Tuning a minibinder against a Synechococcus DUF2555 protein

The target is a DUF2555 domain-containing protein from an unclassified Synechococcus, possibly just one domain of it. Its site combines a helical surface, rich in hydrophobic side chains, with acidic loops on either side. The binder is a helical miniprotein of 88 residues.

Target sequence: MTDSPSITPELIAAQTEASMQDLGRRLDEDDYPSPFAALNDWHLLRAVAIHRPELARPYVHLVDQEPFDED

Starting binder: SKLKMRLLFRAWDIVEKAMERGVSAEEAARKFEKAAERILRELGLPSDPRARRLAERAKRRFRRKAEALLNANEEEQYEIFYQIFAAN

Here is the predicted structure of the unmutated complex.
Amino acid sequence: MTDSPSITPELIAAQTEASMQDLGRRLDEDDYPSPFAALNDWHLLRAVAIHRPELARPYVHLVDQEPFDED
Amino acid sequence: SKLKMRLLFRAWDIVEKAMERGVSAEEAARKFEKAAERILRELGLPSDPRARRLAERAKRRFRRKAEALLNANEEEQYEIFYQIFAAN
Repeated sequence: MTDSPSITPELIAAQTEASMQDLGRRLDEDDYPSPFAALNDWHLLRAVAIHRPELARPYVHLVDQEPFDED
Repeated sequence: SKLKMRLLFRAWDIVEKAMERGVSAEEAARKFEKAAERILRELGLPSDPRARRLAERAKRRFRRKAEALLNANEEEQYEIFYQIFAAN
């Protein structure tokens, strides 16, 4: 928690349909000065998808990755 | 333009899963190398010289750092990923 990136419960609760639309646009268009800026938004979207799934639903394809092939 | 971003996301996911499941650094590197080839195809870049060069460098760097990544905390992982994807 204290050592985590800046993704806090307060930040997750602060997201809106408008902020998520802009987040999705940025990830889809690679609208970032570096891949690490995109990584932070990627983590935020993953967190919103866990805790507020209805808000993230239109954008979850941006954080779905190939299945990890365990076996 | 999406290549570096996609490679970073996939590399992060592989390291997370490898740590959870006890997968070796060698296997994690093989998974990333396969994923990099798939990402090149998905983006329509399998033969593009610039994309190929970037992907090959990322694969080489990931393999070199995979053991360190699997034994690192999150802050250290950020630094190592920076060495893989942002350094020249």

All structures and outcomes here are predictions from computation, and none has been measured. Each mutant is made from, and compared with, the best design so far, called the parent. Mutated residues always belong to the binder.

Does L8→E with F81→Y weaken or strengthen the grip on the target? L8, in helix 1, lies against target P35, F36 and L39, and F81, in helix 4, also touches F36.

Prediction: It weakens it greatly, and the parent stays. No reliable pose emerges. Burying a charged glutamate among hydrophobic side chains is a likely cost, though the added hydroxyl at 81 may contribute.

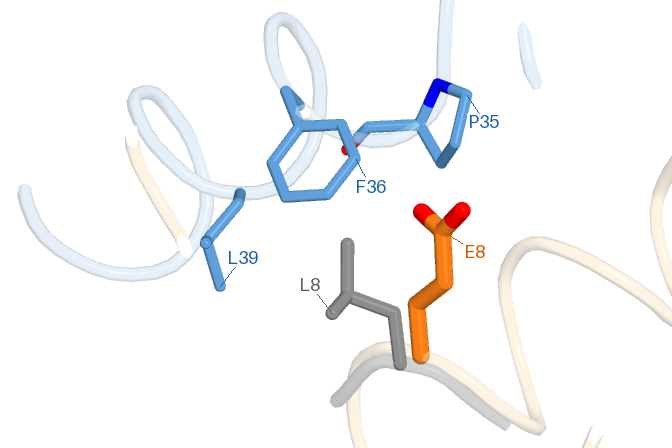
L8→E, overlaid on the parent's pose near target P35, F36 and L39, with the old side chain gray, the new one orange and target residues blue. Throughout, dashed lines are the polar contacts of just the one model drawn; the text counts only contacts that most of the models share.

Is W12→L with A35→K a good or bad idea for binding? W12, in helix 1, rests on target L39, W42 and H43, while A35, in helix 2, only grazes target E66.

Prediction: A bad idea; binding drops, and the parent is kept. The mutant's placement is uncertain. Leucine probably cannot cover the surface that tryptophan's broad ring does, but the lysine's effect is not separated out.

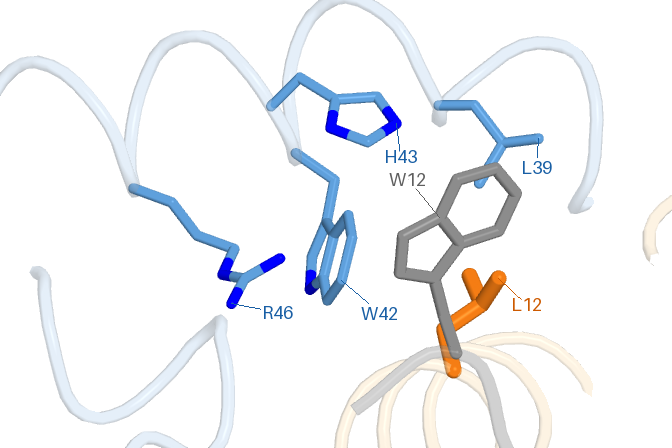
W12→L beside target L39, W42, H43 and R46.

In what direction, if any, do F9→I and D13→Q move binding? Both are in helix 1, where F9 contacts target L27, A38, L39 and W42, and D13 touches target Q65.

Prediction: Upward, and this mutant becomes the parent. I9 keeps to target L39 and W42. Q13 lies against target W42 and E66 and hydrogen-bonds to the backbone of V63, while binder R38 stops packing against E66. Replacing a negative charge near an acidic loop with a neutral hydrogen-bonding group plausibly helps, although isoleucine may also fit better.

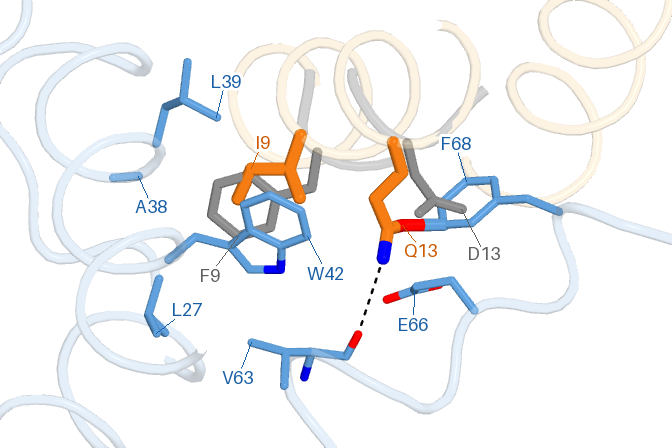
F9→I and D13→Q among target L27, A38, L39, W42, V63 and E66.

Do S1→K and Y78→S loosen or tighten the binder's hold? S1, at the N-terminus, brushes target D30, and Y78, in helix 4, covers target T2, F36 and L39.

Prediction: They loosen it, so neither is kept. K1 still only brushes target D30, and S78 retains just a faint touch on T2. Binder K2 loses its backbone hydrogen bond to target D30, and binder R21 its salt bridge to target D69. Removing the ring from the hydrophobic patch seems the likeliest cause.

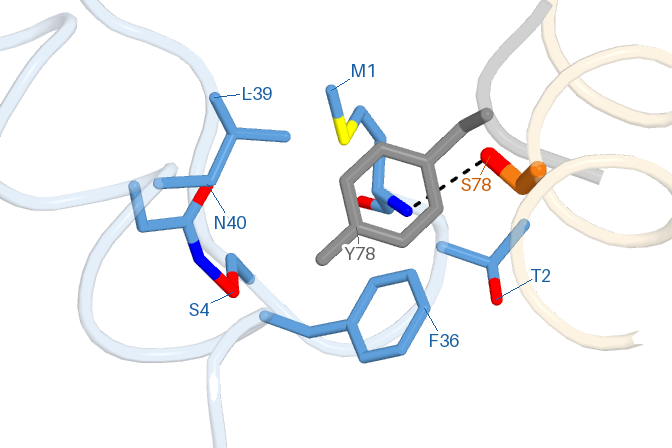
Y78→S near target T2, F36, L39 and N40.

Would S1→H with Y82→L help or hurt binding? S1 has only its light contact with target D30, and Y82, in helix 4, leans on target F36.

Prediction: It hurts badly, and the parent stands. The complex cannot be modelled with confidence. Leucine may meet target F36 less well, or histidine may disturb the N-terminus; the old contacts do not settle which.

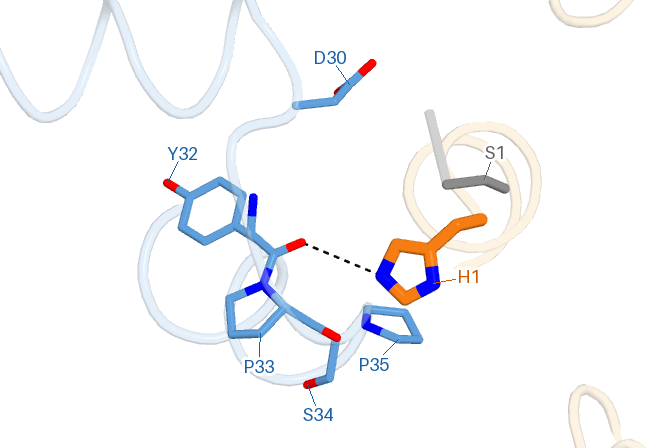
S1→H beside target D30, Y32 and P35.

Which way does binding go with I9→R and Q13→M? I9 sits on target L39 and W42, while Q13 touches W42 and E66 and hydrogen-bonds to the target backbone at V63.

Prediction: Steeply downward, so both are dropped. There is no dependable pose. Arginine brings charge to a hydrophobic spot, and methionine cannot replace glutamine's hydrogen bond, so either could be responsible.

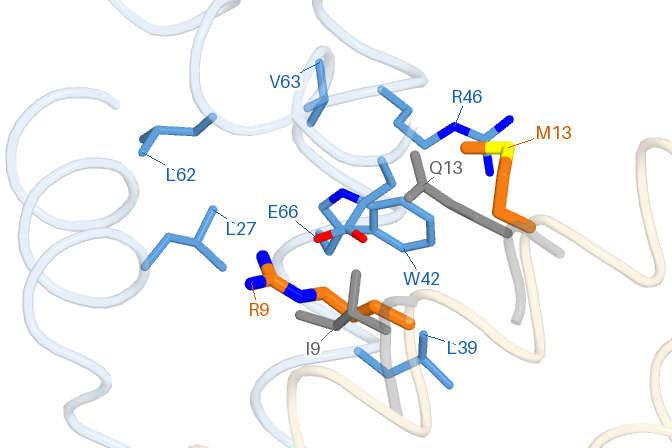
I9→R and Q13→M among target L27, L39, W42, V63 and E66.

Is the grip weaker or stronger with I9→V and Y82→F? I9 contacts target L39 and W42, and Y82 contacts target F36.

Prediction: Much weaker, leaving the parent in place. The mutant finds no convincing position on the target. It loses only a methyl group and a hydroxyl, and the old contacts do not explain so large a fall. Valine may be too short to fill the space at 9.

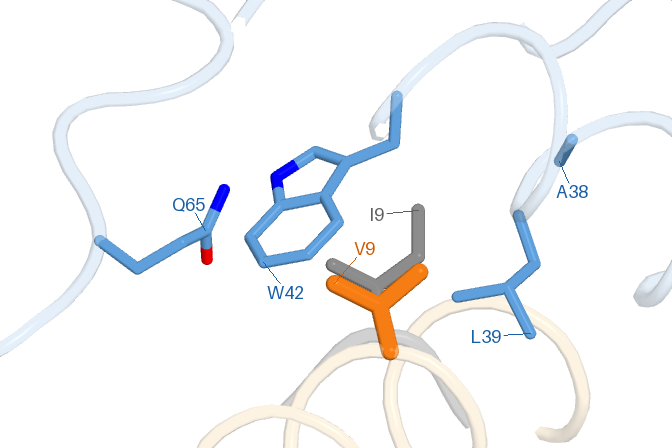
I9→V beside target A38, L39 and W42.

Is L8→A with R10→F good or bad for binding? L8 nestles against target P35, F36 and L39. R10, also in helix 1, forms a salt bridge with target E66 and touches F68.

Prediction: Very bad; binding drops sharply, and the parent is retained. No trustworthy pose results. Alanine probably leaves a hollow at the hydrophobic patch, while phenylalanine gives up a charge suited to the acidic loop.

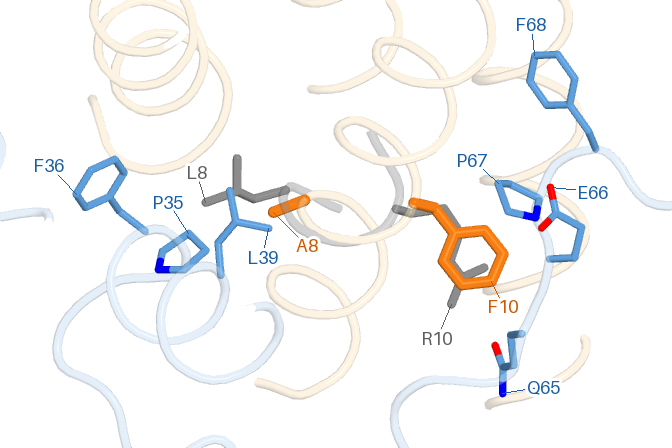
L8→A and R10→F with target P35, F36, L39, E66 and F68.

Where, if anywhere, do I9→E and Y82→R take binding? The parent's I9 meets target L39 and W42, and its Y82 meets target F36.

Prediction: Far downward, and neither is carried forward. The binding arrangement is unresolved. Both mutations put charges against nonpolar side chains, and glutamate on an already acidic target looks especially costly, though it is not tested alone.

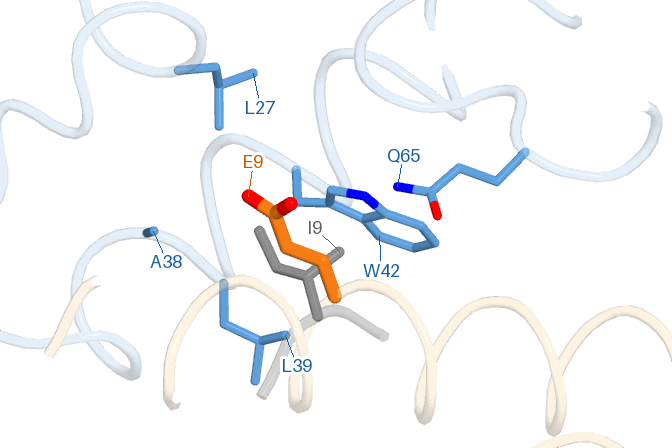
I9→E near target L27, A38, L39 and W42.

Do L8→M and F85→W weaken or strengthen the interaction? L8 touches target P35, F36 and L39, and F85, near the end of helix 4, rests on F36.

Prediction: They weaken it greatly, so the parent remains. No pose is well supported. Both replacements are hydrophobic, which suggests that shape matters too: methionine may fit less snugly than leucine, or tryptophan may crowd target F36.

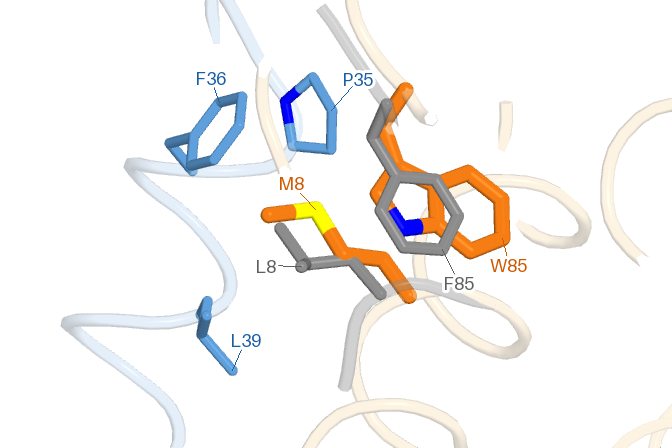
L8→M and F85→W around target P35, F36 and L39.

Is R21→M with Y82→K a good or bad move for binding? R21, in helix 1, makes a salt bridge with target D69, and Y82 lies on target F36.

Prediction: Neither, really. Binding holds steady, and the parent is kept. M21 trades the salt bridge for contact with target F68, and K82 still touches F36, presumably through its hydrocarbon stem. Unless the effects cancel, neither old side chain is essential. The earlier losses involving position 82 may therefore owe much to the accompanying mutations.

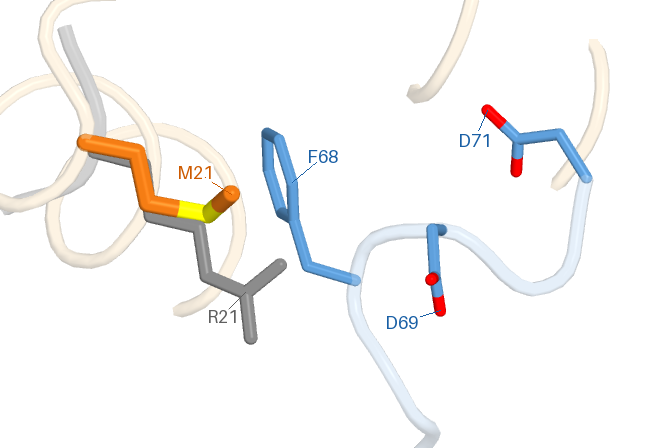
R21→M beside target F68, D69 and D71.

In what direction, if any, do M5→Q and F85→M shift binding? M5, in helix 1, contacts target D30, Y32 and A38, while F85 contacts target F36.

Prediction: Upward, making this the new parent. Q5 hydrogen-bonds to target D30 and the backbone of L27 while still touching A38, and M85 keeps the contact with F36. An amide probably suits this polar rim better than methionine does, though the more flexible side chain at 85 may share the credit.

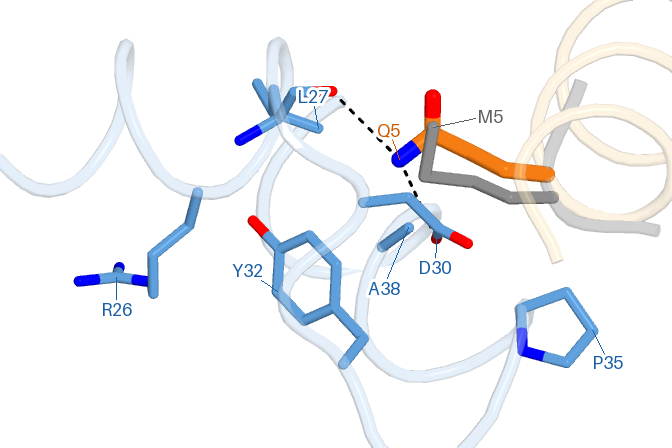
M5→Q among target L27, D30, Y32 and A38.

Do K17→R and A35→S slacken or firm up the grip? K17, in helix 1, lies against target F68, and A35 has no lasting contact with the target.

Prediction: They firm it up, and both pass into the parent. R17 only skims target Q65 and E66, and S35 makes no stable contact. Binder K2 gains a hydrogen bond to the backbone of target L27. The mutated residues' contacts do not explain the gain, which may reflect a small shift in how the binder sits.

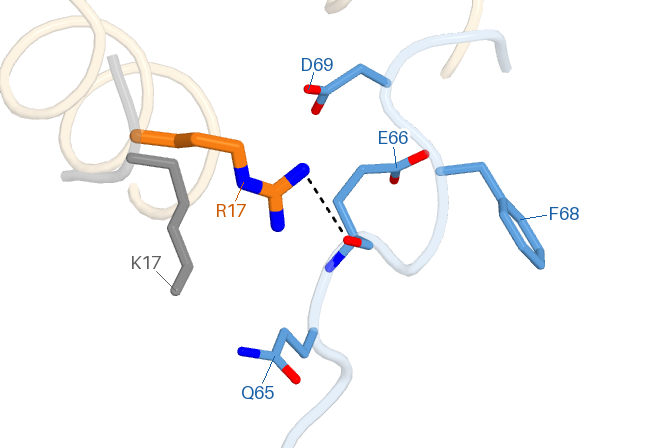
K17→R near target Q65, E66, F68 and D69.

Is K2→I with F81→H favorable or unfavorable for binding? K2, at the start of helix 1, hydrogen-bonds to the backbones of target L27 and D28. It also lies against D30 and bonds to it through its own backbone. F81 touches target F36.

Prediction: Highly unfavorable; binding drops, and the parent is unchanged. The pose is left in doubt. Isoleucine cannot make lysine's side-chain hydrogen bonds, and histidine is a more polar partner for target F36, so both may cost something.

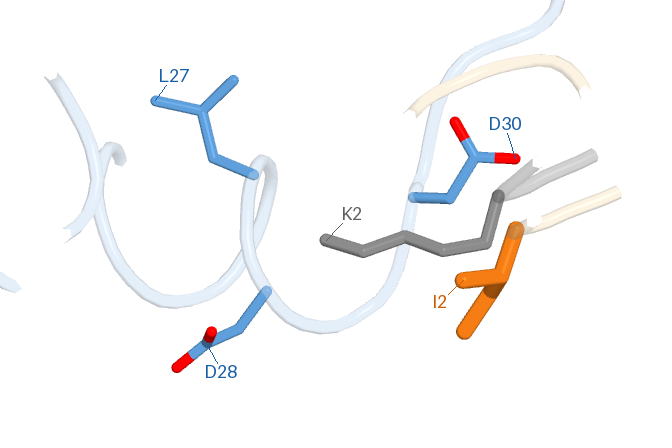
K2→I, overlaid on the parent's pose beside target L27, D28 and D30.

Which way, if at all, do L8→F and E16→D move binding? L8 sits against target P35, F36 and L39, and E16, also in helix 1, forms a salt bridge with target R46.

Prediction: Far downward, so neither is adopted. F8 touches the same residues as leucine, but D16 loses the salt bridge and meets target M1 instead. Other contacts rearrange: binder K4 leaves target P35, binder K2 loses its backbone bond to target D30, and binder R10 shifts its packing from target E66 to P67. Aspartate may be too short to reach R46, and the bulkier ring may displace helix 1.

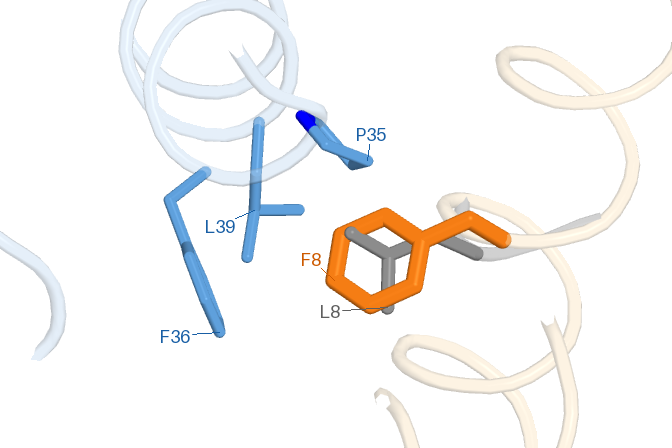
L8→F against target P35, F36 and L39.

Does K2→I with Q5→K weaken or strengthen the hold on the target? K2 hydrogen-bonds to target L27, D28 and D30. Q5 bonds to D30 and the L27 backbone and touches target A38.

Prediction: It weakens it greatly, and the parent stays. I2 keeps its contact and backbone bond with target D30 but loses the bonds to L27 and D28. K5 still bonds to target L27 and touches D30 and A38, without hydrogen-bonding to D30. Binder S1 also loses its backbone bond to D30. This thinner network probably explains the fall, and both mutants carrying K2→I fare poorly, though it never appears alone.

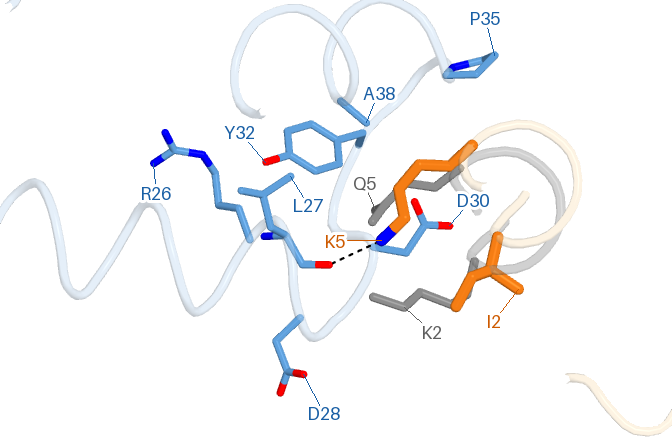
K2→I and Q5→K among target L27, D28, D30 and A38.

The best design overall carries M5→Q, F9→I, D13→Q, K17→R, A35→S and F85→M. It is predicted to bind far better than the starting binder, with a confidently modelled interface.

Final binder: SKLKQRLLIRAWQIVERAMERGVSAEEAARKFEKSAERILRELGLPSDPRARRLAERAKRRFRRKAEALLNANEEEQYEIFYQIMAAN

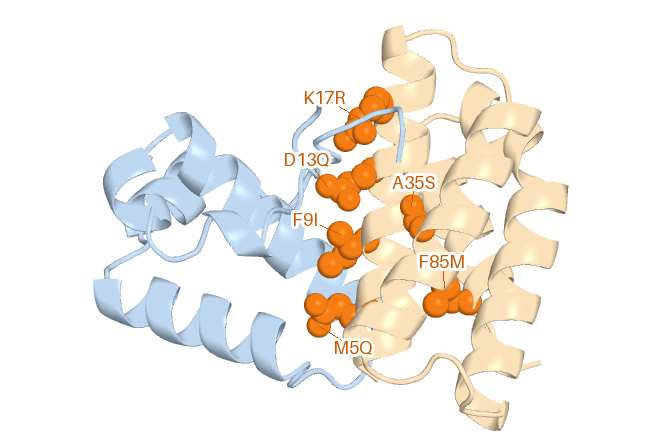
The whole final complex, with the target pale blue, the binder pale orange and side chains that differ from the start as orange spheres.

Because mutations come in pairs, preferences at single positions are inferences. The predictions favor a hydrophobic center on helix 1, with binder L8, I9 and W12 covering target P35, F36, L39, W42 and H43, and neutral Q13 beside target W42. From helix 4, binder Y78, F81, Y82 and M85 gather around target F36, with Y78 also hydrogen-bonding to target N40. Position 82 appears to tolerate lysine, and 85 needs no ring.

Around this center, the predictions favor polar partners: binder S1, K2 and Q5 for hydrogen bonds along target L27 to D30, binder R10 and R38 for target E66, with R10 also reaching D71, and binder E16 for target R46. They argue against charge at 8 or 9, smaller side chains at 8, 9, 12 or 78, and losing the hydrogen bonds at 2 and 5. Even hydrophobic swaps at 8 call for caution, since every mutant that replaces this leucine is predicted to bind far worse.